Designing a minibinder against a phage tail-completion protein

The chemical problem at this site is how to cover exposed hydrocarbon while accommodating the charges scattered around it. The target, a tail-completion protein from an unclassified member of the Caudoviricetes, presents a helical surface on which Met8, Ile9 and Val13 lie among Glu5, Lys6, Asn12 and Glu17. Nearby are Phe28 on a strand, Leu33 and Asp34 on a loop, and a strand that runs through Ile110 and Ala111 into a loop at Gly112.

The target sequence, which may be one domain of the protein, is: MIDFEKVMIALNVKGNEIAAGLGVDVCFEGITLDGEIYEPAPQTNYIDLVLMNNDVVRRGLANGEAEVMRGAIYQATVHTGKDGKANPSMEALRLANGVRGGFGQGLKLIAGGQACTITNTDRPVSVPNPTHKAYAVSIYFDCIA

The starting design, a minibinder of 66 residues, is: SKRIVLLELDVEKDKDGNDVLRANYRATDPDGNVSRGTAELIVKADPDRPLSPIEKMAAIHKYIAQ

Modelled complex:
């Protein structure tokens, strides 16, 4: 059976590593690693990381059943503070490209024996935000248990 | 003041239901020197307050960084 806690851990560990490499703050569904609600300053760049809801399909095997999750979505929304910047859209797109580069096709992520394989990433999609220029990057992955 | 980045985190339960957290990590010291390490942290089970995935990441990150 797919262990969704381990799936979330595998993806969140990688997402946090990528955010650190890009030199920006990170939150997980709006929550910091300290368990606090993330409240960004207007000038602060950050990435919000979310595991989306996905369908699981069971498949019969000769010696049992396996659970399969294909085309599952992990979403990274990059945010660039608008305050004091001439071109926040360009900066946000650079962050989005960094996320896409970090979640490369074929990347295998593992937590406690649960594996996820990155299959592709979508084009960045603009997201309305009053203080930040934001782009959502959908990261597609597969899991088999 | 080292900066710790987890590279991989394995989470299992032992026979008593405790969380066994095993991490590979990268550490960067203030001079910019990079090293790698491994750590294990066992968190005693509390069935009334199970840790979330984010709390498990935070627990072993803090343990490594202390």
């Amino acid at each position: 059976m797919i262990d969704f806690e381990k799936v979330m851990i595998a993806l969140n560990v990688k997402g946090n590593e990528i955010a650190a490499g890009l030199g920006v703050d990170v939150c997980f569904e709006g929550i910091t690693l300290d368990g606090e609600i993330y409240e960004p300053a207007p000038q602060t760049n950050y990435i919000d990381l979310v595991l989306m809801n996905n369908d699981v399909v069971r498949r019969g095997l000769a010696n049992g059943e396996a659970e399969v999750m294909r085309g599952a979505i992990y979403q990274a929304t990059v945010h660039t503070g608008k305050d004091g910047k001439a071109n926040p859209s360009m900066e946000a797109l650079r962050l989005a490209n960094g996320v896409r580069g970090g979640f490369g096709q074929g990347l295998k992520l593992i937590a406690g024996g649960q594996a996820c394989t990155i299959t592709n990433t979508d084009r960045p999609v603009s997201v309305p935000n009053p203080t930040h220029k934001a782009y959502a990057v959908s990261i597609y992955f597969d899991c088999i248990a | 003041s080292k900066r710790i980045v987890l590279l991989e985190l394995d989470v299992e339960k032992d026979k008593d239901g405790n969380d066994v957290l095993r991490a590979n990590y990268r550490a960067t010291d203030p001079d910019g020197n990079v090293s790698r390490g491994t750590a294990e942290l066992i968190v005693k089970a509390d069935p009334d307050r199970p840790l979330s995935p984010i709390e498990k990441m935070a627990a072993i990150h803090k343990y490594i960084a202390q």

The binder meets the site with its first two strands and its helix. Every structure and binding outcome described here comes from prediction, and none from measurement. Each step edits the best design so far and is judged against it.

The first step puts tyrosine in place of Ile54, on the binder's helix. Assuming the binder acquires this edit, the complex is predicted to be less stable. Isoleucine rests against the target's Phe28, whereas the tyrosine variant has no reliable placement on the target. Two aromatic rings can pair well, but tyrosine is longer than isoleucine and brings a hydroxyl, so it may not fit the available space. Ile54 stays.

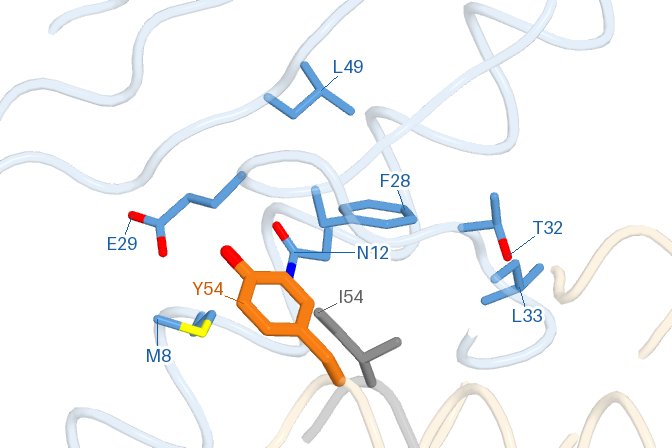
Tyrosine in place of binder Ile54 near the target's Phe28 and Leu33, with the old side chain gray, the new one orange and target residues blue. These views use one predicted model apiece and draw its polar contacts as dashes; the text follows the consensus of the predictions, so the two can differ.

The next step puts proline in place of Val11, on the binder's first strand. Carrying this edit, the binder is expected to attach much less firmly. Valine lies against the target's Ile9, and with proline the model cannot settle on a binding position. Proline restricts the backbone and lacks an amide hydrogen, which this version of the binder may accommodate poorly. The edit is dropped.

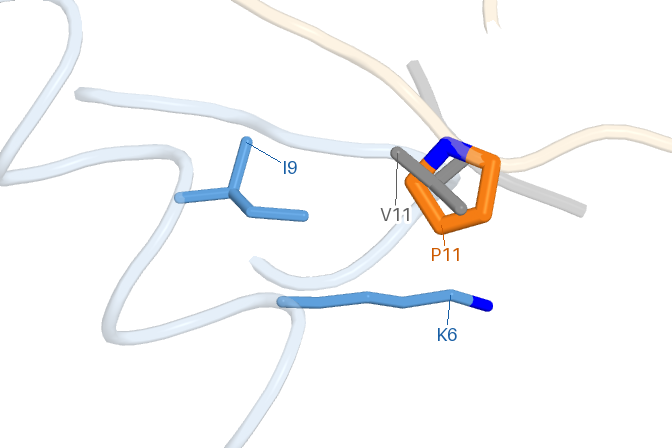
Proline in place of binder Val11, overlaid on the earlier design's pose, beside the target's Lys6 and Ile9.

Serine in place of Glu8, proline in place of Lys44 and asparagine in place of Ile54 make up the following step. Owing to these edits, the modelled complex weakens greatly. Beforehand, Glu8 on the first strand only grazes the target's Val13 and Ile110, Lys44 sits in a loop without a lasting contact, and Ile54 leans on the target's Phe28. Afterward, no dependable arrangement emerges. A polar amide is a poor substitute for hydrocarbon beside an aromatic ring, but either of the other edits could also be responsible. None is kept.

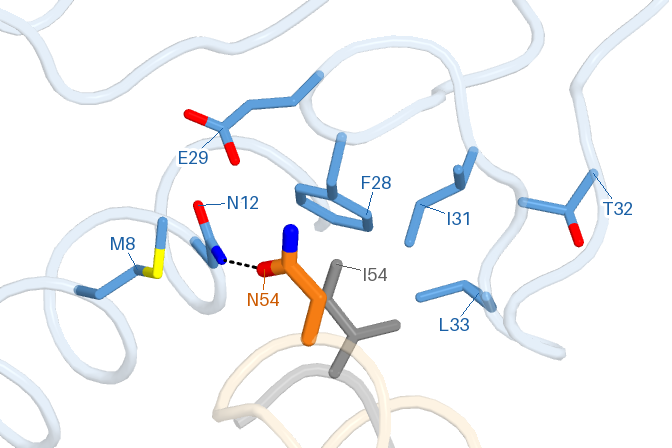
Asparagine in place of binder Ile54, with the target's Asn12, Phe28 and Leu33 among the residues around it.

Another step combines glutamine in place of Glu8, glutamate in place of Arg36 and glutamine in place of His61. These edits greatly boost predicted affinity for the target. Gln8 brushes the target's Val13 and Ile110 just as glutamate does. Position 36, on the binder's third strand, has no persistent contact with either side chain. On the helix, Gln61 comes lightly against the target's Asn16 and Leu33, where histidine has no regular partner. Such small differences do not explain so large a gain, and this step cannot apportion the credit. All three edits are carried forward.

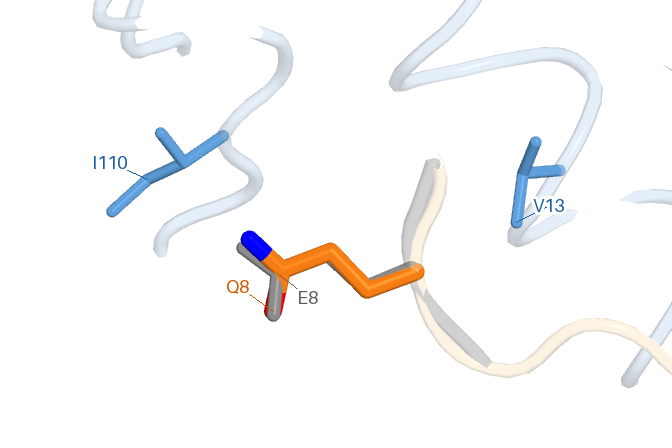
Glutamine in place of binder Glu8, near the target's Val13 and Ile110.

Next comes phenylalanine in place of Arg3, early in the binder's first strand. Assuming the binder takes on this edit, the computed complex is far less stable. Arginine holds no steady contact with the target, yet the variant cannot be placed with confidence, so no lost arginine contact accounts for the result. Trading a charged side chain for a greasy ring may disturb the binder's own surface or encourage competing orientations. Arg3 is retained.

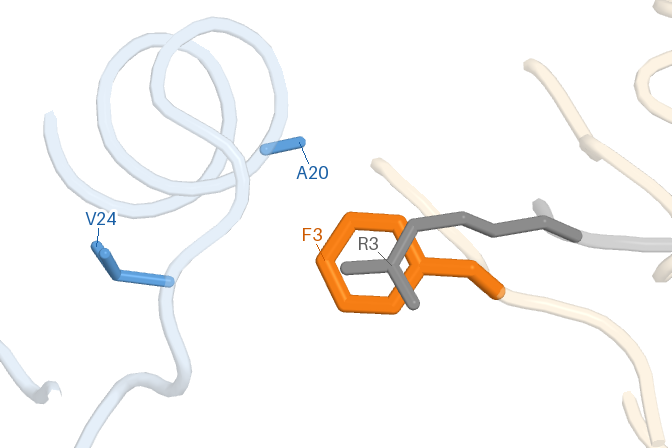
Phenylalanine in place of binder Arg3, with the target's Ala20 and Val24.

The following step puts phenylalanine in place of Pro53, on the binder's helix. Carrying it, the binder is predicted to hold the target much less firmly. Proline's compact ring nestles against the target's Glu5, Met8 and Ile9, while the phenylalanine variant finds no convincing binding position. The likely difficulty is bulk, since a large ring could hold the two helices apart. Proline also suits the beginning of a helix, and that backbone preference may be missed. Pro53 stays.

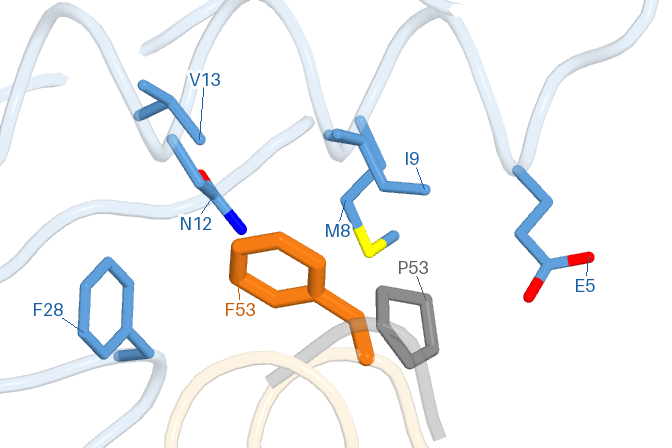
Phenylalanine in place of binder Pro53, among target residues that include Glu5, Met8 and Ile9.

Asparagine in place of Gln61 then shortens a side chain on the binder's helix by one methylene. Owing to this edit, the predicted complex weakens. Glutamine just reaches the target's Asn16 and Leu33, and asparagine keeps no regular contact. Elsewhere, the binder's Gln8 gains a hydrogen bond to the backbone of the target's Ile110, without making up the loss. Reach may matter here, as may glutamine's greater preference for helices. Gln61 is kept.

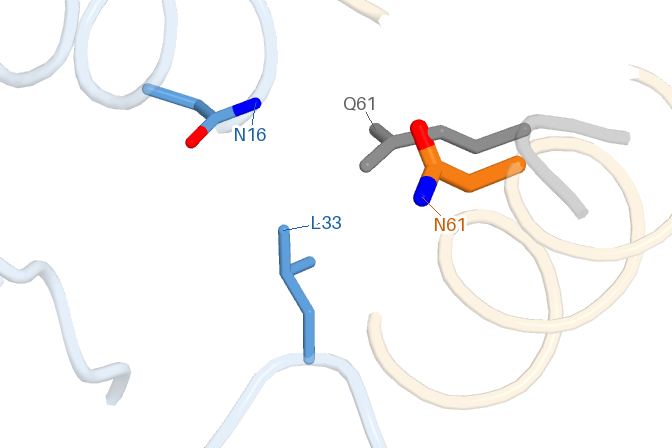
Asparagine in place of binder Gln61, near the target's Asn16 and Leu33.

The next step places threonine in place of Ile42, on the binder's third strand. This edit raises predicted affinity for the target. Neither side chain has a sustained contact with the target, so the interface offers no explanation. Threonine keeps the branched shape that suits a strand while adding polarity, which could benefit the binder's own structure. Thr42 joins the best design so far.

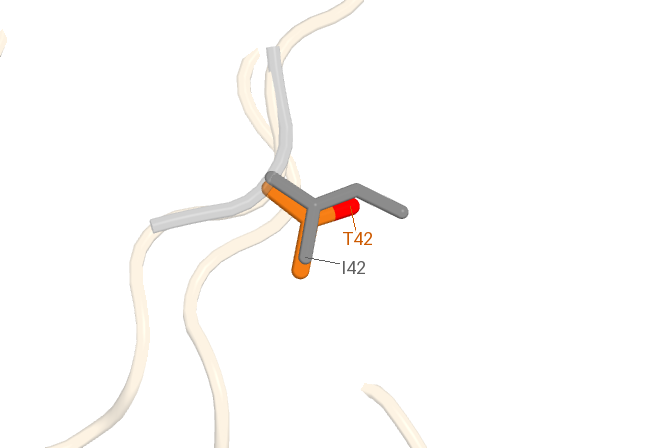
Threonine in place of binder Ile42, with no target residue close enough to be drawn.

Arginine in place of Glu36 follows, restoring the starting residue on the same strand. Assuming the binder regains this arginine, the complex is expected to be less stable. Again, neither residue engages the target consistently. The reversal does isolate one of the three edits made together earlier, and it shows that glutamate is favored here, at least alongside Thr42. Charge balance within the binder is a possible reason. Glu36 stays.

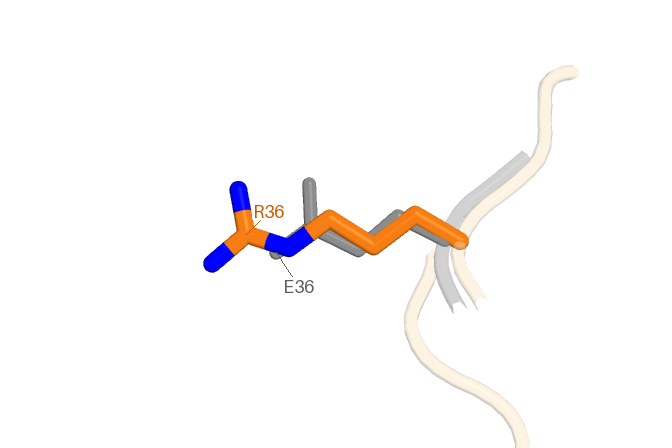
Arginine in place of binder Glu36, with no target residue near enough to appear.

The step after that puts serine in place of Asp10, on the binder's first strand. Carrying this edit, the binder attaches far less firmly in the prediction. Aspartate sits against the target's Gly112 and forms a hydrogen bond to its backbone. Serine loses the bond and makes only glancing contact. Glycine leaves its backbone accessible to a polar partner, and serine's small, neutral hydroxyl appears unable to stand in for the carboxylate. The edit is discarded.

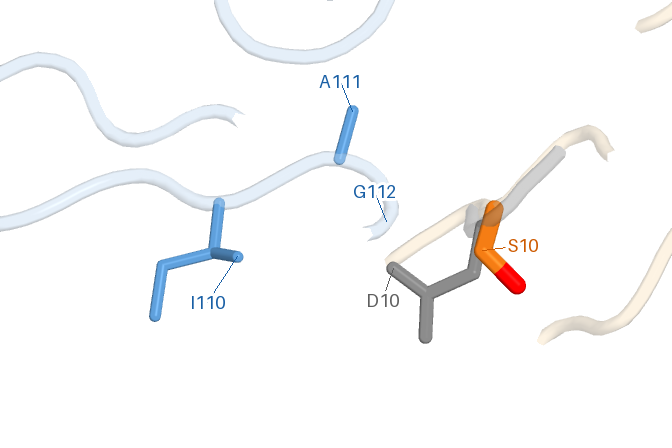
Serine in place of binder Asp10, beside the target's Ile110, Ala111 and Gly112.

Glutamine in place of Asp10 brings a longer side chain to the same position. Owing to this edit, the computed complex weakens sharply. Glutamine still lies against the target's Gly112, but the hydrogen bond is absent. Since both replacements lose that bond and both fare much worse, simply touching Gly112 seems insufficient. Aspartate's length, charge or both probably make the bond possible, and Asp10 remains.

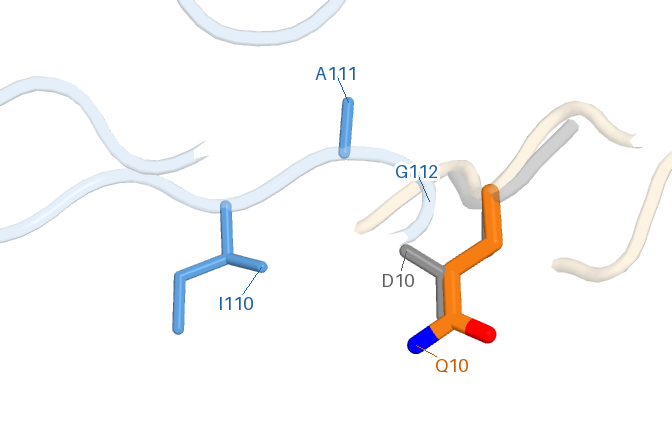
Glutamine in place of binder Asp10, with the target's Ile110, Ala111 and Gly112.

One position along the binder's strand, the next step puts tyrosine in place of Leu9. The edit severely compromises predicted affinity. Leucine makes a hydrophobic contact with the target's Ile9, whereas the tyrosine variant has no trustworthy bound structure. A rigid ring with a polar tip probably fits this aliphatic contact poorly and may displace the strand. Leu9 is retained.

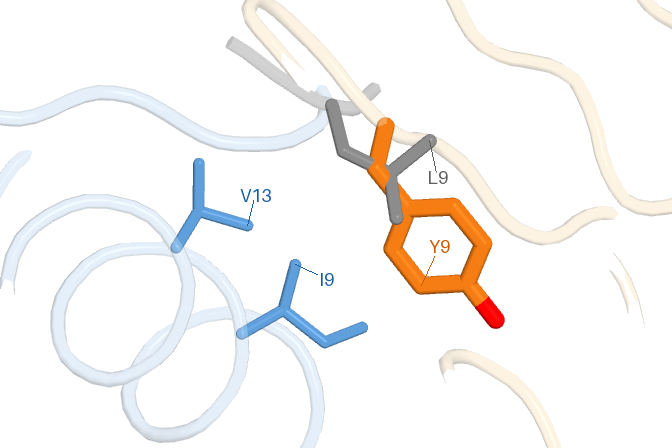
Tyrosine in place of binder Leu9, near the target's Ile9 and Val13.

Arginine in place of Lys56 changes the kind of positive charge on the binder's helix. Assuming the binder acquires this edit, the modelled complex is much less stable. Both side chains form a salt bridge with the target's Glu5, so the contacts leave the loss unexplained. Arginine's broad guanidinium group may be harder to accommodate than lysine's small amino group. Keeping a salt bridge is evidently no guarantee of keeping predicted affinity, and Lys56 stays.

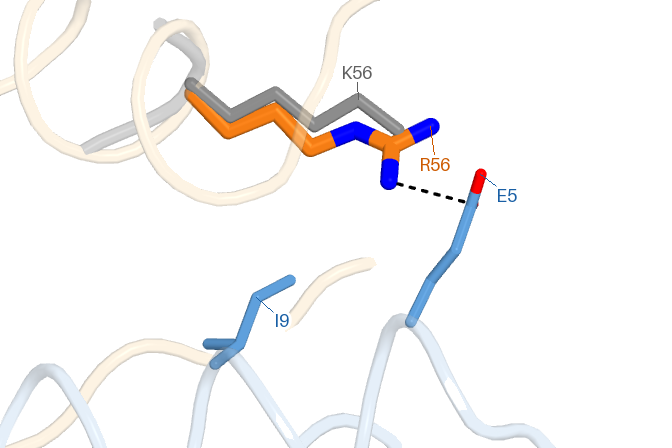
Arginine in place of binder Lys56, beside the target's Glu5 and Ile9.

Proline in place of Val11 now returns, in a binder that has Gln8, Glu36, Thr42 and Gln61. Carrying this edit, the binder is predicted to attach more firmly. Valine meets only the target's Ile9, while proline fits against Lys6, Ile9 and Ala111, spanning the target's helix and the neighboring strand. That broader contact plausibly explains the gain. Because the same edit fares much worse in the starting design, its benefit seems to depend on the intervening changes, though which of them matters is unknown. Pro11 is carried forward.

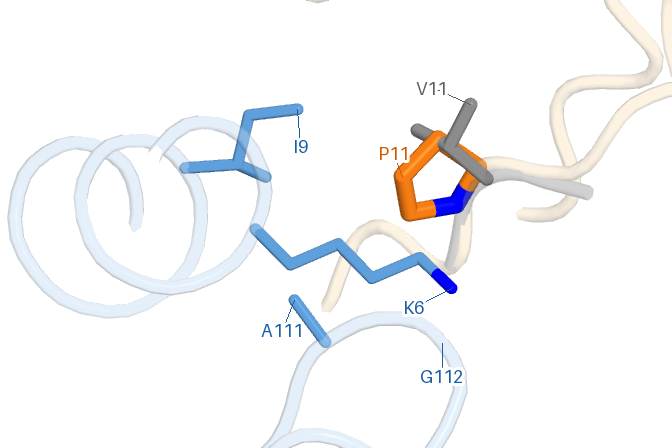
Proline in place of binder Val11, with the target's Lys6, Ile9, Ala111 and Gly112.

The next step puts tyrosine in place of Leu7, on the binder's first strand. Owing to this edit, the complex is expected to weaken. Both side chains rest against the target's Glu17. The variant even adds a hydrogen bond from the binder's Gln8 to the backbone of the target's Ile110, and a contact between the binder's Leu9 and the target's Val13. These additions do not explain a loss, although they may reflect a strand shifting to make room for the ring. Leu7 is kept.

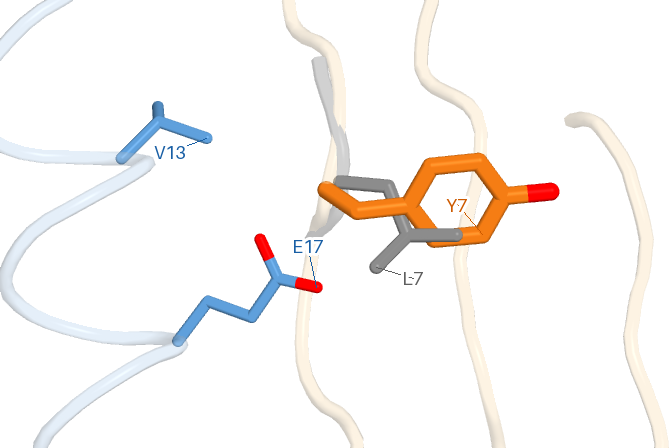
Tyrosine in place of binder Leu7, near the target's Val13 and Glu17.

A further step combines isoleucine in place of Leu7, glutamine in place of Arg26 and valine in place of Ile54. These edits greatly reduce predicted affinity, and the binder's position becomes uncertain. Before them, Leu7 lies against the target's Glu17, Arg26 on the second strand forms a salt bridge with that same glutamate, and Ile54 touches the target's Phe28 and Leu33. Glutamine cannot supply the charge, valine has less reach, and isoleucine branches closer to the backbone than leucine. Any of these could contribute, and none is isolated. All three are dropped.

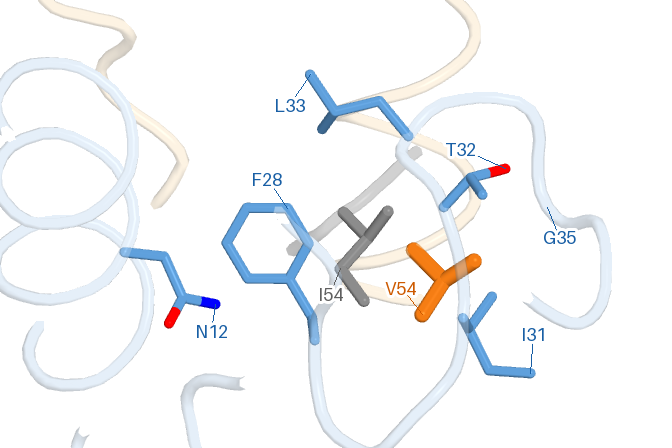
Valine in place of binder Ile54, overlaid on the earlier design's pose, near target residues including Phe28 and Leu33.

The best design overall carries Gln8, Pro11, Glu36, Thr42 and Gln61. It is predicted to bind far better than the start, with a confidently modelled interface. Its Lys62 forms a salt bridge with the target's Asp34, while the starting bridge between the binder's Glu12 and the target's Lys6 no longer appears.

Its sequence is: SKRIVLLQLDPEKDKDGNDVLRANYRATDPDGNVSEGTAELTVKADPDRPLSPIEKMAAIQKYIAQ

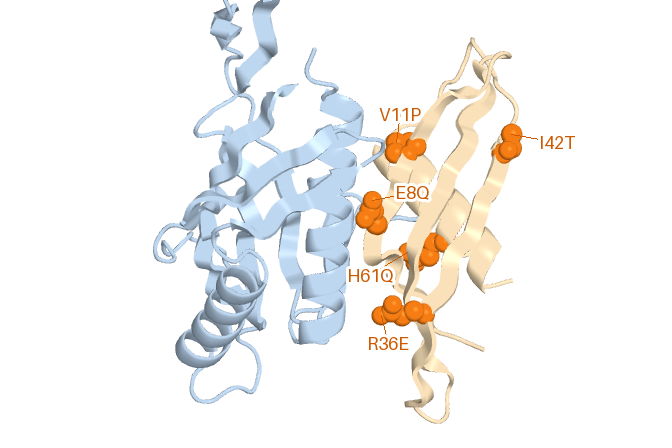
The whole final complex, with the target pale blue, the binder pale orange and the side chains that differ from the start as orange spheres.

For this target, the predictions favor compact, nonaromatic side chains over the hydrophobic surface. On the binder's helix, Pro53 covers the target's Met8 and Ile9, Ile54 meets Phe28 and Leu33, Met57 spans Asn12, Val13 and Leu33, and Ala58 also lies against Leu33. On the binder's first strand, Val5 and Leu7 rest along the target's Glu17, with Val5 reaching Ala20, and Leu9 meets Ile9. Proline at binder position 11 is favored only in the context of the other retained edits.

Around that surface, the predictions favor aspartate at binder position 10 for the backbone of the target's Gly112, and lysine over arginine at position 56 for the target's Glu5. The binder's Arg26 and Lys62 supply positive partners for the target's Glu17 and Asp34, though neither is tested alone. Gln61, Glu36 and Thr42 are worth keeping despite having little or no contact. The changes to avoid are the aromatic replacements tried at binder positions 3, 7, 9, 53 and 54, a shorter amide at 61, and any edit that gives up the hydrogen bond to the target's Gly112.